A tryptophan stands out on one helix of the target, an HTH hxlR-type domain-containing protein, offering a broad aromatic face to an approaching partner. The site around it includes lysines, glutamates and the nonpolar side chains of a second helix. The partner here is a helical minibinder of 75 residues.

Target sequence: MYNMDNIIYDCPVEALSSLLGKKWVGVILWELQDKKMRFGELQRAVKGCSKKMLSQQLDLLIENNIITNDKKTINNSVESTYYLTESGLSLLEVMEKMICWSNSNISCDK

Starting binder: SNHMSEEEIMMSFFKIAAYAAQNGKEEARKVMKAGFELLKKYDDEELSKIFNKLLEAVKNGDIEKVKEILKEALQ

A model of the two together, with the target as the first chain:
């Protein structure tokens, strides 16, 4: 049983399935795999994603502890950056392994 | 011509990447990178057209056609 800020998933497969079917989730994970990004940087990287949709996807990922939003005050303004949690990094690895395995359970050793 | 839902687009992407994985994990990674670039570049209507072409190439076992389609779409 997985609990994240009052959201309970029955099993990790259900949580994984809901995330993997969302186009912008995969793209956001890919963009954040080795860096932190501000909202505007993400928005420019995913120009086909509306601001509202991007905000909704980021909220979903935060609620599931896949990314974190680090807010700091710099020069009297709040600077907000996003980066993958340990869970988020591991999910990206699971995605790659799933892809290699799902075609054939012996095809990844070339 | 066929419109794909968001979920169908992601399933198609995973199928293309899994097909590439038959040639090793480096090939799968190249296709994953290209696929995420497609997701960033095109709206769902355009993605549907591109992924339908890619799926047909996979069905025909034509890895060179897959690479050609990806290259053309990302230029």
């Amino acid at each position: 049983m997985y609990n994240m800020d009052n959201i309970i998933y029955d099993c990790p497969v259900e949580a994984l399935s809901s995330l993997l079917g969302k186009k912008w989730v995969g793209v956001i994970l890919w963009e954040l795999q080795d860096k932190k990004m501000r909202f505007g940087e993400l928005q420019r990287a995913v120009k086909g994603c509306s601001k509202k949709m991007l905000s909704q996807q980021l909220d979903l990922l935060i609620e599931n502890n896949i990314i974190t939003n680090d807010k700091k005050t710099i020069n009297n303004s709040v600077e907000s950056t996003y980066y993958l949690t340990e869970s988020g990094l591991s999910l990206l690895e699971v995605m790659e392994k799933m892809i290699c395995w799902s075609n054939s359970n012996i095809s990844c050793d070339k | 011509s066929n419109h794909m839902s968001e979920e169908e687009i992601m399933m198609s992407f995973f199928k293309i990447a899994a097909y590439a994985a038959q040639n090793g994990k480096e090939e799968a990674r190249k296709v994953m990178k290209a696929g995420f670039e497609l997701l960033k570049k095109y709206d769902d209507e355009e993605l549907s057209k591109i992924f339908n072409k890619l799926l047909e190439a996979v069905k025909n076992g034509d890895i060179e056609k897959v690479k050609e389609i990806l290259k053309e779409a990302l230029q």

All structures are predictions, and every effect on binding is computed from the modelled interface rather than measured.

At the start, binder M32, K33 and F36 gather around that tryptophan, target W30, from the binder's second helix. Its first helix runs from target K23 past I99 to N103, and its third contributes a salt bridge. Each mutant is made from the baseline, the best design so far, and compared with it. Mutated positions always belong to the binder, and the residues they touch to the target.

The first mutant changes A to F at position 17, A to N at position 18 and Q to I at position 22, all in the first helix. A17 rests on target I99, A18 grazes I99, S102 and N103, and Q22 lies against N103. It ranks far lower, with no reliable placement on the target. A phenyl ring may not fit where a methyl group meets I99, although the other mutations could also be responsible.

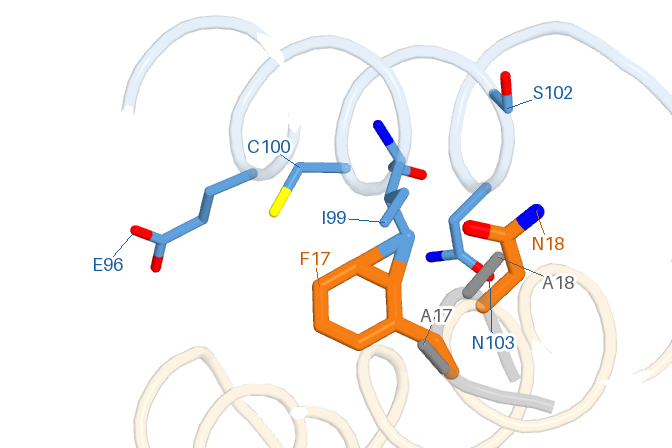
A to F at position 17 and A to N at position 18 near target I99, S102 and N103, with old side chains gray, new ones orange and target residues blue. The close-ups each come from a single predicted structure, whose polar contacts are dashed; the discussion ignores those that don't recur across predictions.

Next come E to D at position 6 and D to E at position 44. E6 lies along target K22 and K23 and hydrogen-bonds to the K23 backbone, while D44, in the third helix, forms a salt bridge with K23. Computed binding goes down. D6 gains a salt bridge to K23 but loses K22 and the backbone bond, E44 only brushes K23, and binder F14 leaves target L20. Both charges are conserved, so side-chain length appears to matter.

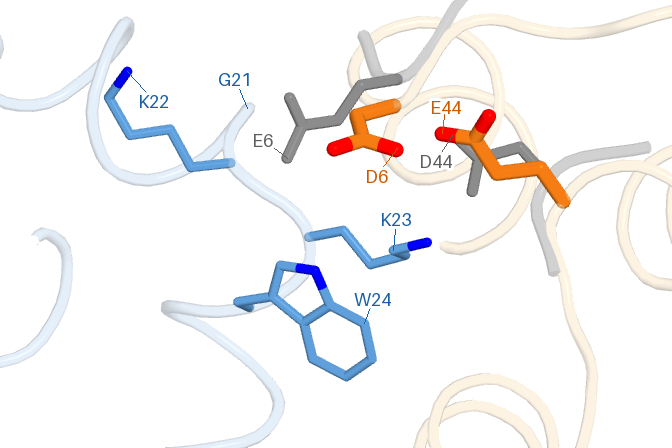
E to D at position 6 and D to E at position 44, beside target K22 and K23.

The third mutant combines A to L at position 21, N to A at position 23 and F to L at position 36. A21 touches target C100, binder N23 has no lasting partner, and F36 covers G26, V27 and W30. It is predicted to bind far worse, and its position on the target is uncertain. Glycine leaves a flat patch on a helix that a ring may cover better than leucine, though that mutation is not isolated.

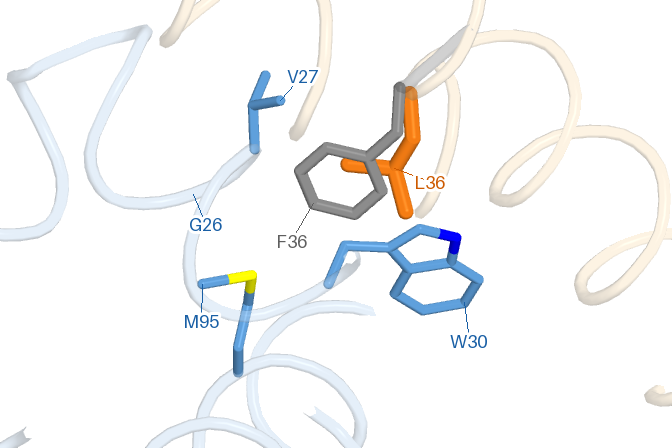
F to L at position 36, overlaid on the earlier pose, with target G26, V27 and W30.

In the second helix, A to M at position 28 is paired with K to R at position 33. A28 scarcely reaches target C100, and K33 leans on W30. This mutant ranks higher and becomes the baseline. M28 spreads across E96, I99 and C100, and R33 stays on W30. Binder R29 gains a hydrogen bond to target Q33, while binder F14 and Q22 lose L20 and N103, respectively. Flexible methionine plausibly fills space that alanine leaves empty, but arginine may share the credit.

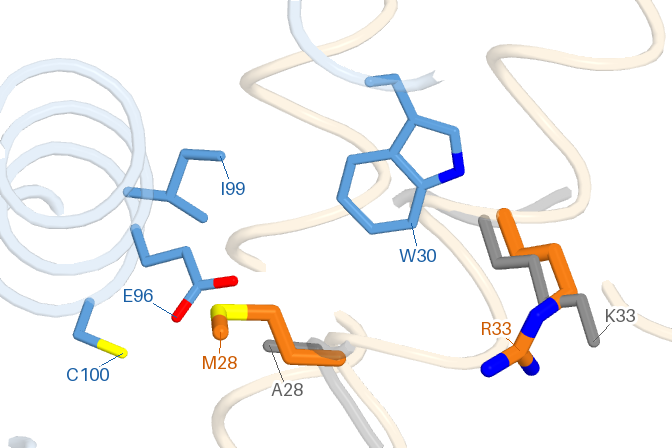
A to M at position 28 and K to R at position 33, with target W30, E96, I99 and C100.

The fifth mutant carries R to K at position 33 and L to D at position 39. R33 contacts target W30, and L39 sits on K23 and V27. Computed binding falls steeply, and no dependable complex emerges. Lysine at 33 is tolerated in the starting design, so suspicion falls on aspartate, whose charge would be costly to bury against V27.

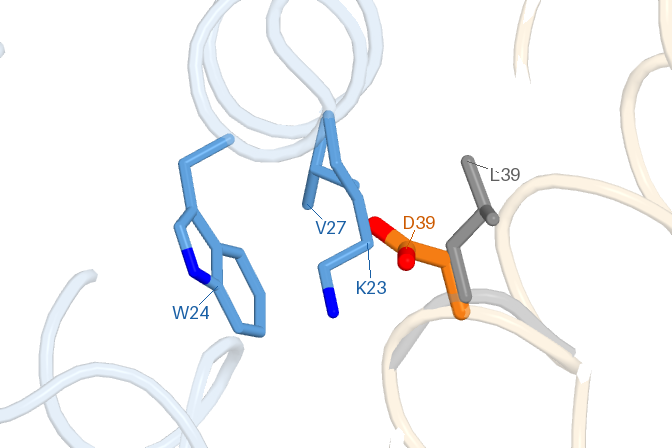
L to D at position 39, overlaid on the earlier pose, with target K23, W24 and V27.

E to G at position 7 and Y to H at position 19 follow, in the first helix. E7 skims target G21, and Y19 makes no consistent contact. Predicted binding is essentially unchanged, and the baseline is kept. G7 and H19 engage the target as little as their predecessors, which probably explains the tolerance, although binder R29 picks up target W30.

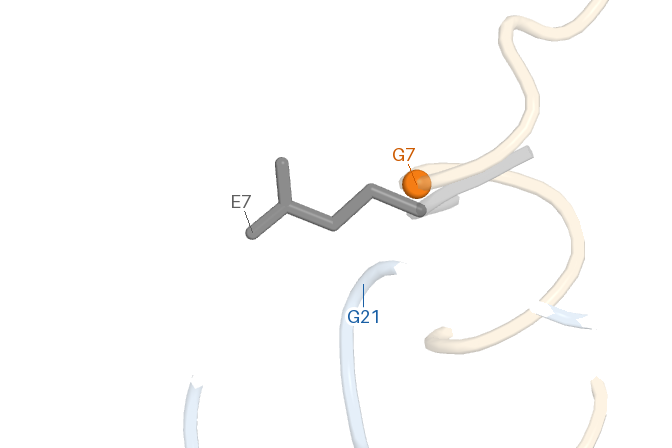
E to G at position 7, near target G21.

The seventh mutant has R to L at position 33 and D to Q at position 44. R33 lies on target W30, and D44 pairs with K23. The mutations are predicted to weaken binding greatly, leaving no trustworthy pose. Leucine cannot offer an aromatic ring a positive charge, and glutamine cannot form a salt bridge, so either loss might contribute.

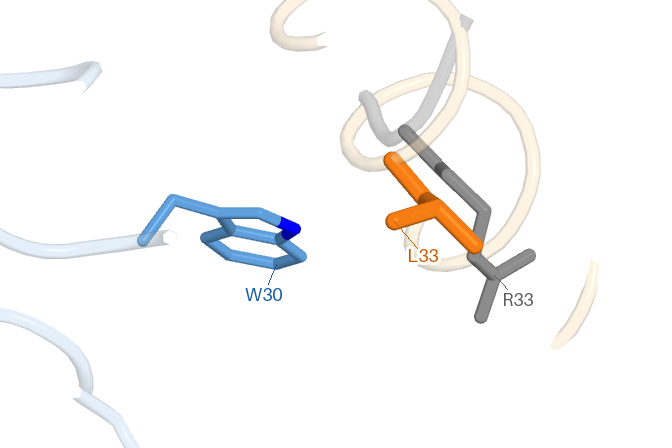
R to L at position 33, beside target W30.

E to M at position 6 is then tried with Q to E at position 22. E6 holds target K22 and K23, and in this baseline Q22 touches I106. The mutant ranks far lower. M6 retains only nonpolar contact with K23 and E22 hardly meets N103, though binder F36 adds M95. Methionine cannot reproduce the carboxylate's hydrogen bond to the K23 backbone, which is a likely part of the cost.

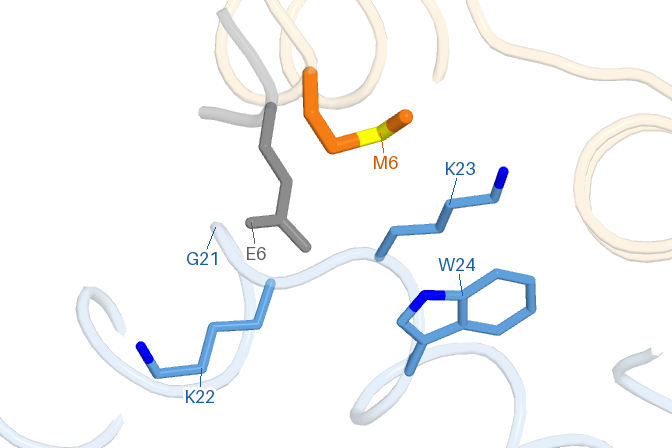
E to M at position 6, with target G21, K22 and K23.

The ninth mutant introduces M to F at position 10 and A to N at position 21. M10 lies over target G21 and K23, while A21 now only grazes C100 and I106. Computed binding drops sharply. F10 adds K22 and N21 hydrogen-bonds to N103, but binder E6 loses K22 and its backbone bond, and binder R29 loses its bond to Q33. The rigid ring may displace E6, trading an existing interaction for poorer ones.

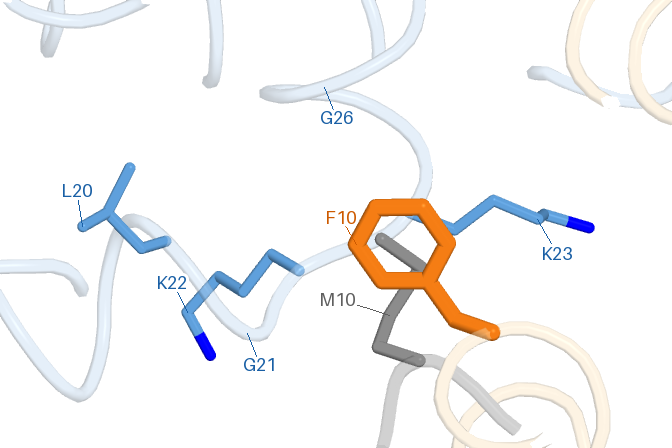
M to F at position 10, with target G21, K22 and K23.

The next mutations are F to Y at position 14, L to I at position 39 and Y to H at position 42. F14 nestles among target M95, M98 and I99, L39 contacts K23 and V27, and Y42, in a loop, brushes K23. This mutant is predicted to bind better, and all three mutations enter the baseline. Y14 keeps the ring's contacts, reaches L20 and hydrogen-bonds to its backbone. I39 adds W24, while H42 has no regular partner. Binder R29, M32 and K40 gain target W30, M95 and V46, respectively. A hydroxyl that links to the backbone and a better-fitting branched side chain are both plausible causes, but their effects cannot be separated.

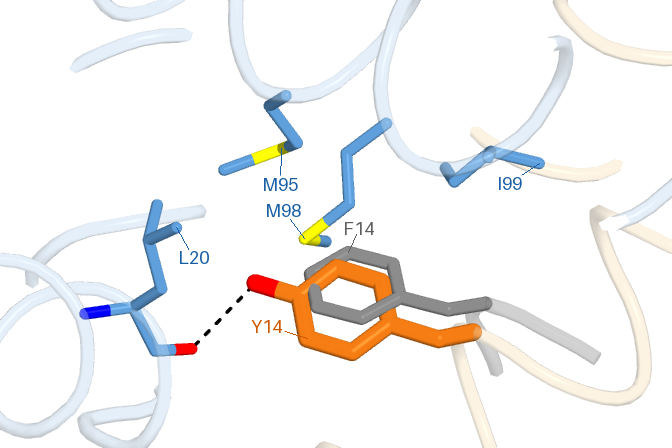
F to Y at position 14, among target L20, M95, M98 and I99.

The eleventh mutant changes E to Q at position 6, Y to Q at position 14 and A to Y at position 18. E6 and Y14 bond to the target backbone at K23 and L20, and A18 lightly touches I99 and N103. It ranks far lower and cannot be placed with confidence. Removing the ring from the M95, M98 and I99 patch is probably costly, and lost charge at 6 or bulk at 18 may add to that.

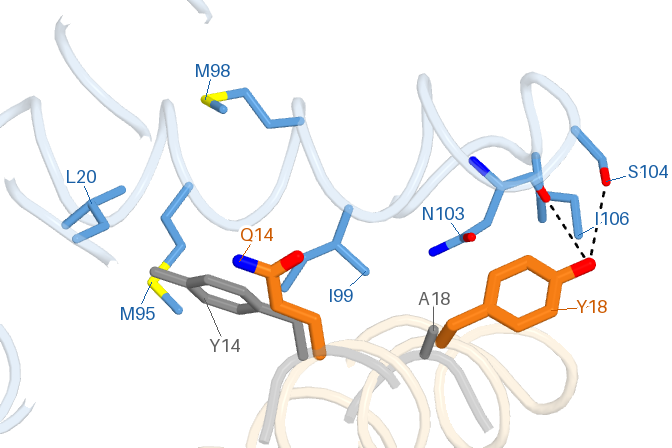
Y to Q at position 14 and A to Y at position 18, with target L20, M95, M98, I99 and N103.

E to Q at position 6 also appears with I to T at position 39. E6 engages target K22 and K23, and I39 spans K23, W24 and V27. Predicted binding is much weaker. Q6 touches K23 without the backbone bond, T39 misses W24, and binder M32 loses M95. Both replacements roughly preserve shape, which suggests that charge at 6, nonpolar bulk at 39, or both are important.

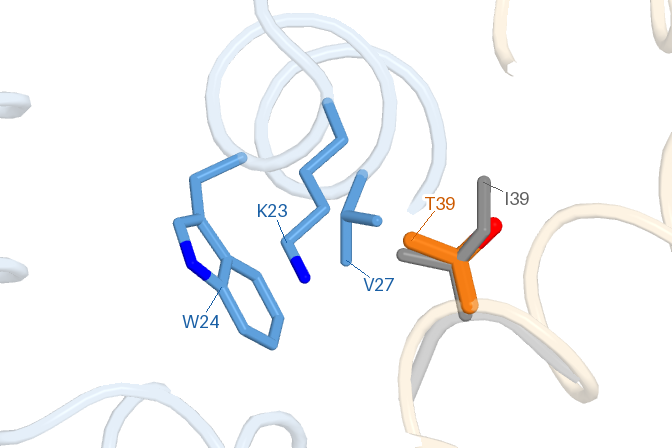
I to T at position 39, with target K23, W24 and V27.

The thirteenth mutant pairs E to R at position 6 with F to Y at position 36. E6 sits by target K22 and K23, and F36 lies on G26, V27 and W30. Computed binding goes far down, with no convincing arrangement of the complex. Arginine would bring positive charge up to the lysines, and the new hydroxyl may be buried without a partner.

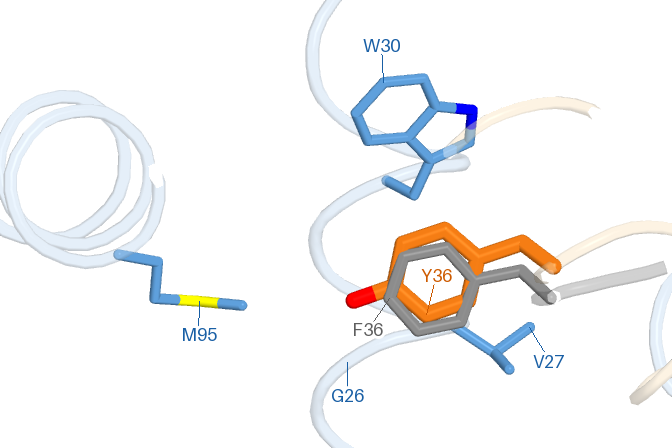
F to Y at position 36, with target G26, V27, W30 and M95.

Another mutant combines E to A at position 6, R to Y at position 29 and I to V at position 39. E6 bonds to the target K23 backbone, and I39 contacts K23, W24 and V27. R29 touches W30, hydrogen-bonds to Q33 and forms a salt bridge with E96. The result ranks far lower. A6 merely skims G21, Y29 holds only E96, by contact and a hydrogen bond, and V39 lacks W24. Binder M32 also loses M95 and E96, so the penalty probably has several sources.

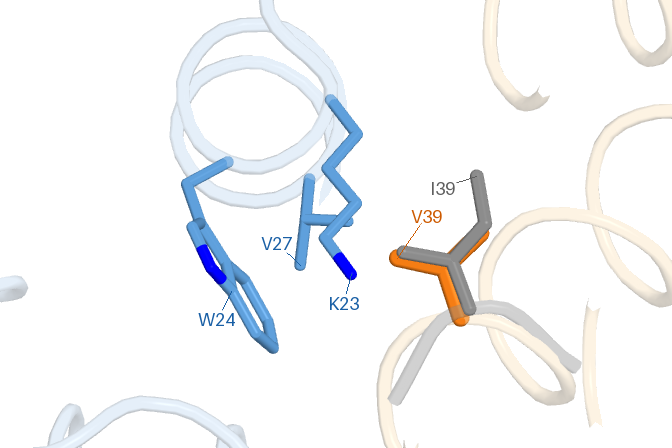
I to V at position 39, with target K23, W24 and V27.

The fifteenth mutant has A to F at position 18 and I to L at position 39. A18 is just within reach of target I99 and N103, and I39 rests on K23, W24 and V27. It is predicted to bind much worse. F18 meets S102, N103 and C108, but L39 gives up W24, and binder R29 shifts its packing from W30 to E96. Since leucine serves in earlier baselines, the contacts do not fully explain so large a drop.

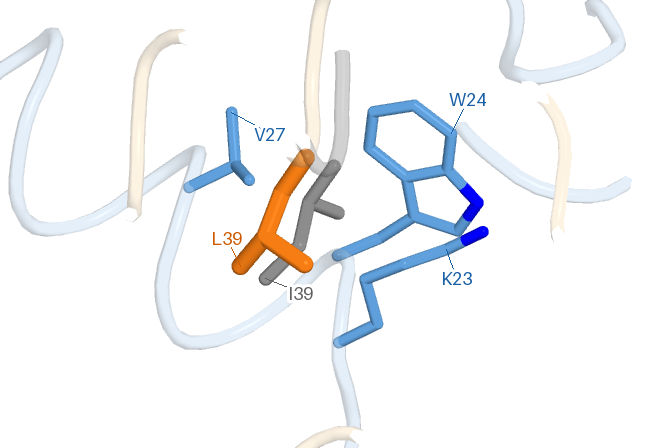
I to L at position 39, with target K23, W24 and V27.

M to N at position 10, R to W at position 33 and F to N at position 36 come together next. M10 covers target G21, K22 and K23, R33 touches W30, and F36 contacts G26, V27 and W30. Computed binding declines heavily, and the pose is unresolved. Small polar asparagines probably cannot replace the lost nonpolar surface, and the part played by W33 is unknown.

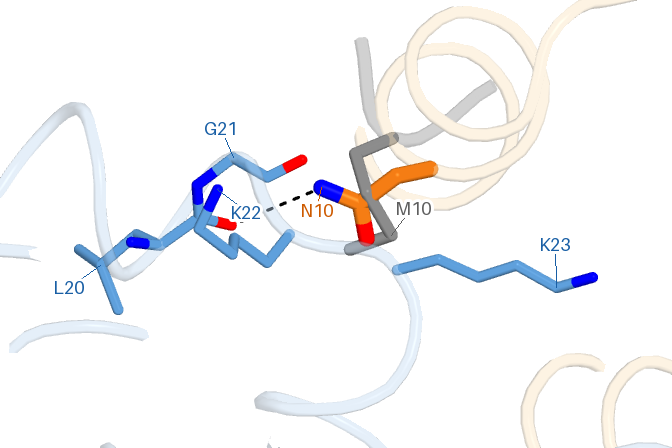
M to N at position 10, with target L20, G21, K22 and K23.

The seventeenth mutant changes R to W at position 29, M to F at position 32 and F to W at position 36. All three old residues touch target W30; R29 also engages Q33 and E96, M32 meets M95, E96 and I99, and F36 covers G26 and V27. It ranks far lower. W29 hydrogen-bonds to E96 but lacks the salt bridge and Q33, F32 loses E96, and W36 adds M95. Binder Y14 loses M98 and I99, and binder K40 trades packing on V46 for E31. The larger rings may be prying the rest of the interface out of place.

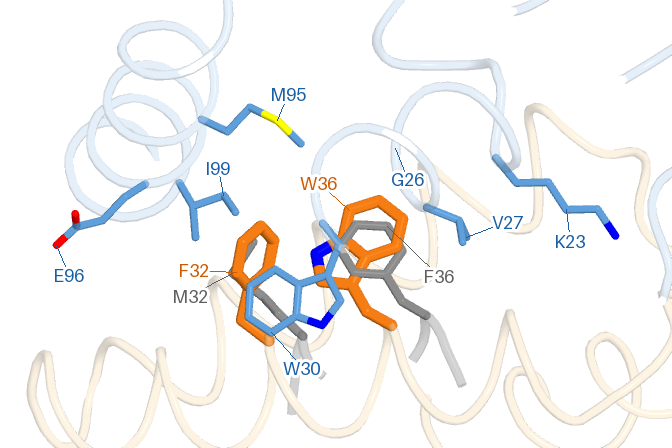
M to F at position 32 and F to W at position 36, with target V27, W30, M95 and I99.

The best design overall is the tenth mutant, which ranks far higher than the start and has a confidently predicted interface. It carries F to Y at position 14, A to M at position 28, K to R at position 33, L to I at position 39 and Y to H at position 42.

Final binder: SNHMSEEEIMMSFYKIAAYAAQNGKEEMRKVMRAGFELIKKHDDEELSKIFNKLLEAVKNGDIEKVKEILKEALQ

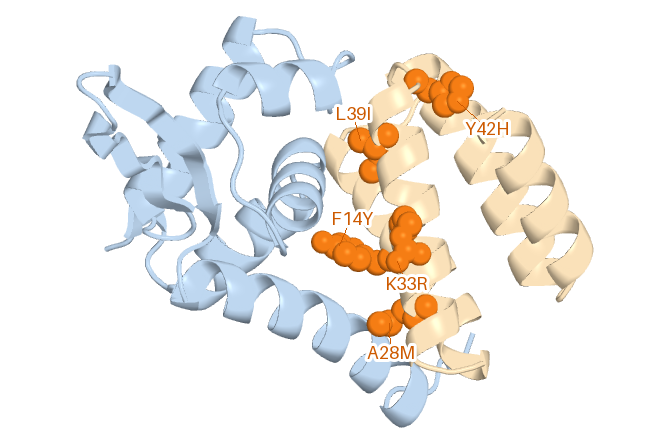
The final complex, with the target pale blue, the binder pale orange and side chains that differ from the start as orange spheres.

Against this target, the predictions favor a closely fitted nonpolar core, though every preference is inferred from mutations made in combination. Binder F36 covers target G26, V27 and W30, flexible methionines at 28 and 32 follow the surface around I99, and isoleucine at 39 reaches W24 where leucine, valine and threonine do not. Tyrosine at 14 joins aromatic packing on M95, M98 and I99 to a backbone hydrogen bond at L20, and methionine suits position 10.

Around that core, the models favor charged side chains of the proper length: glutamate at 6 and aspartate at 44 for target K23, arginine at 29 for Q33 and E96, arginine at 33 for W30, and lysine at 40 for E31. They favor keeping alanine at 17, 18 and 21, and they disfavor replacing the glutamate at 6, putting polar groups at 36 or 39, and adding larger rings at 10 or around the target's tryptophan.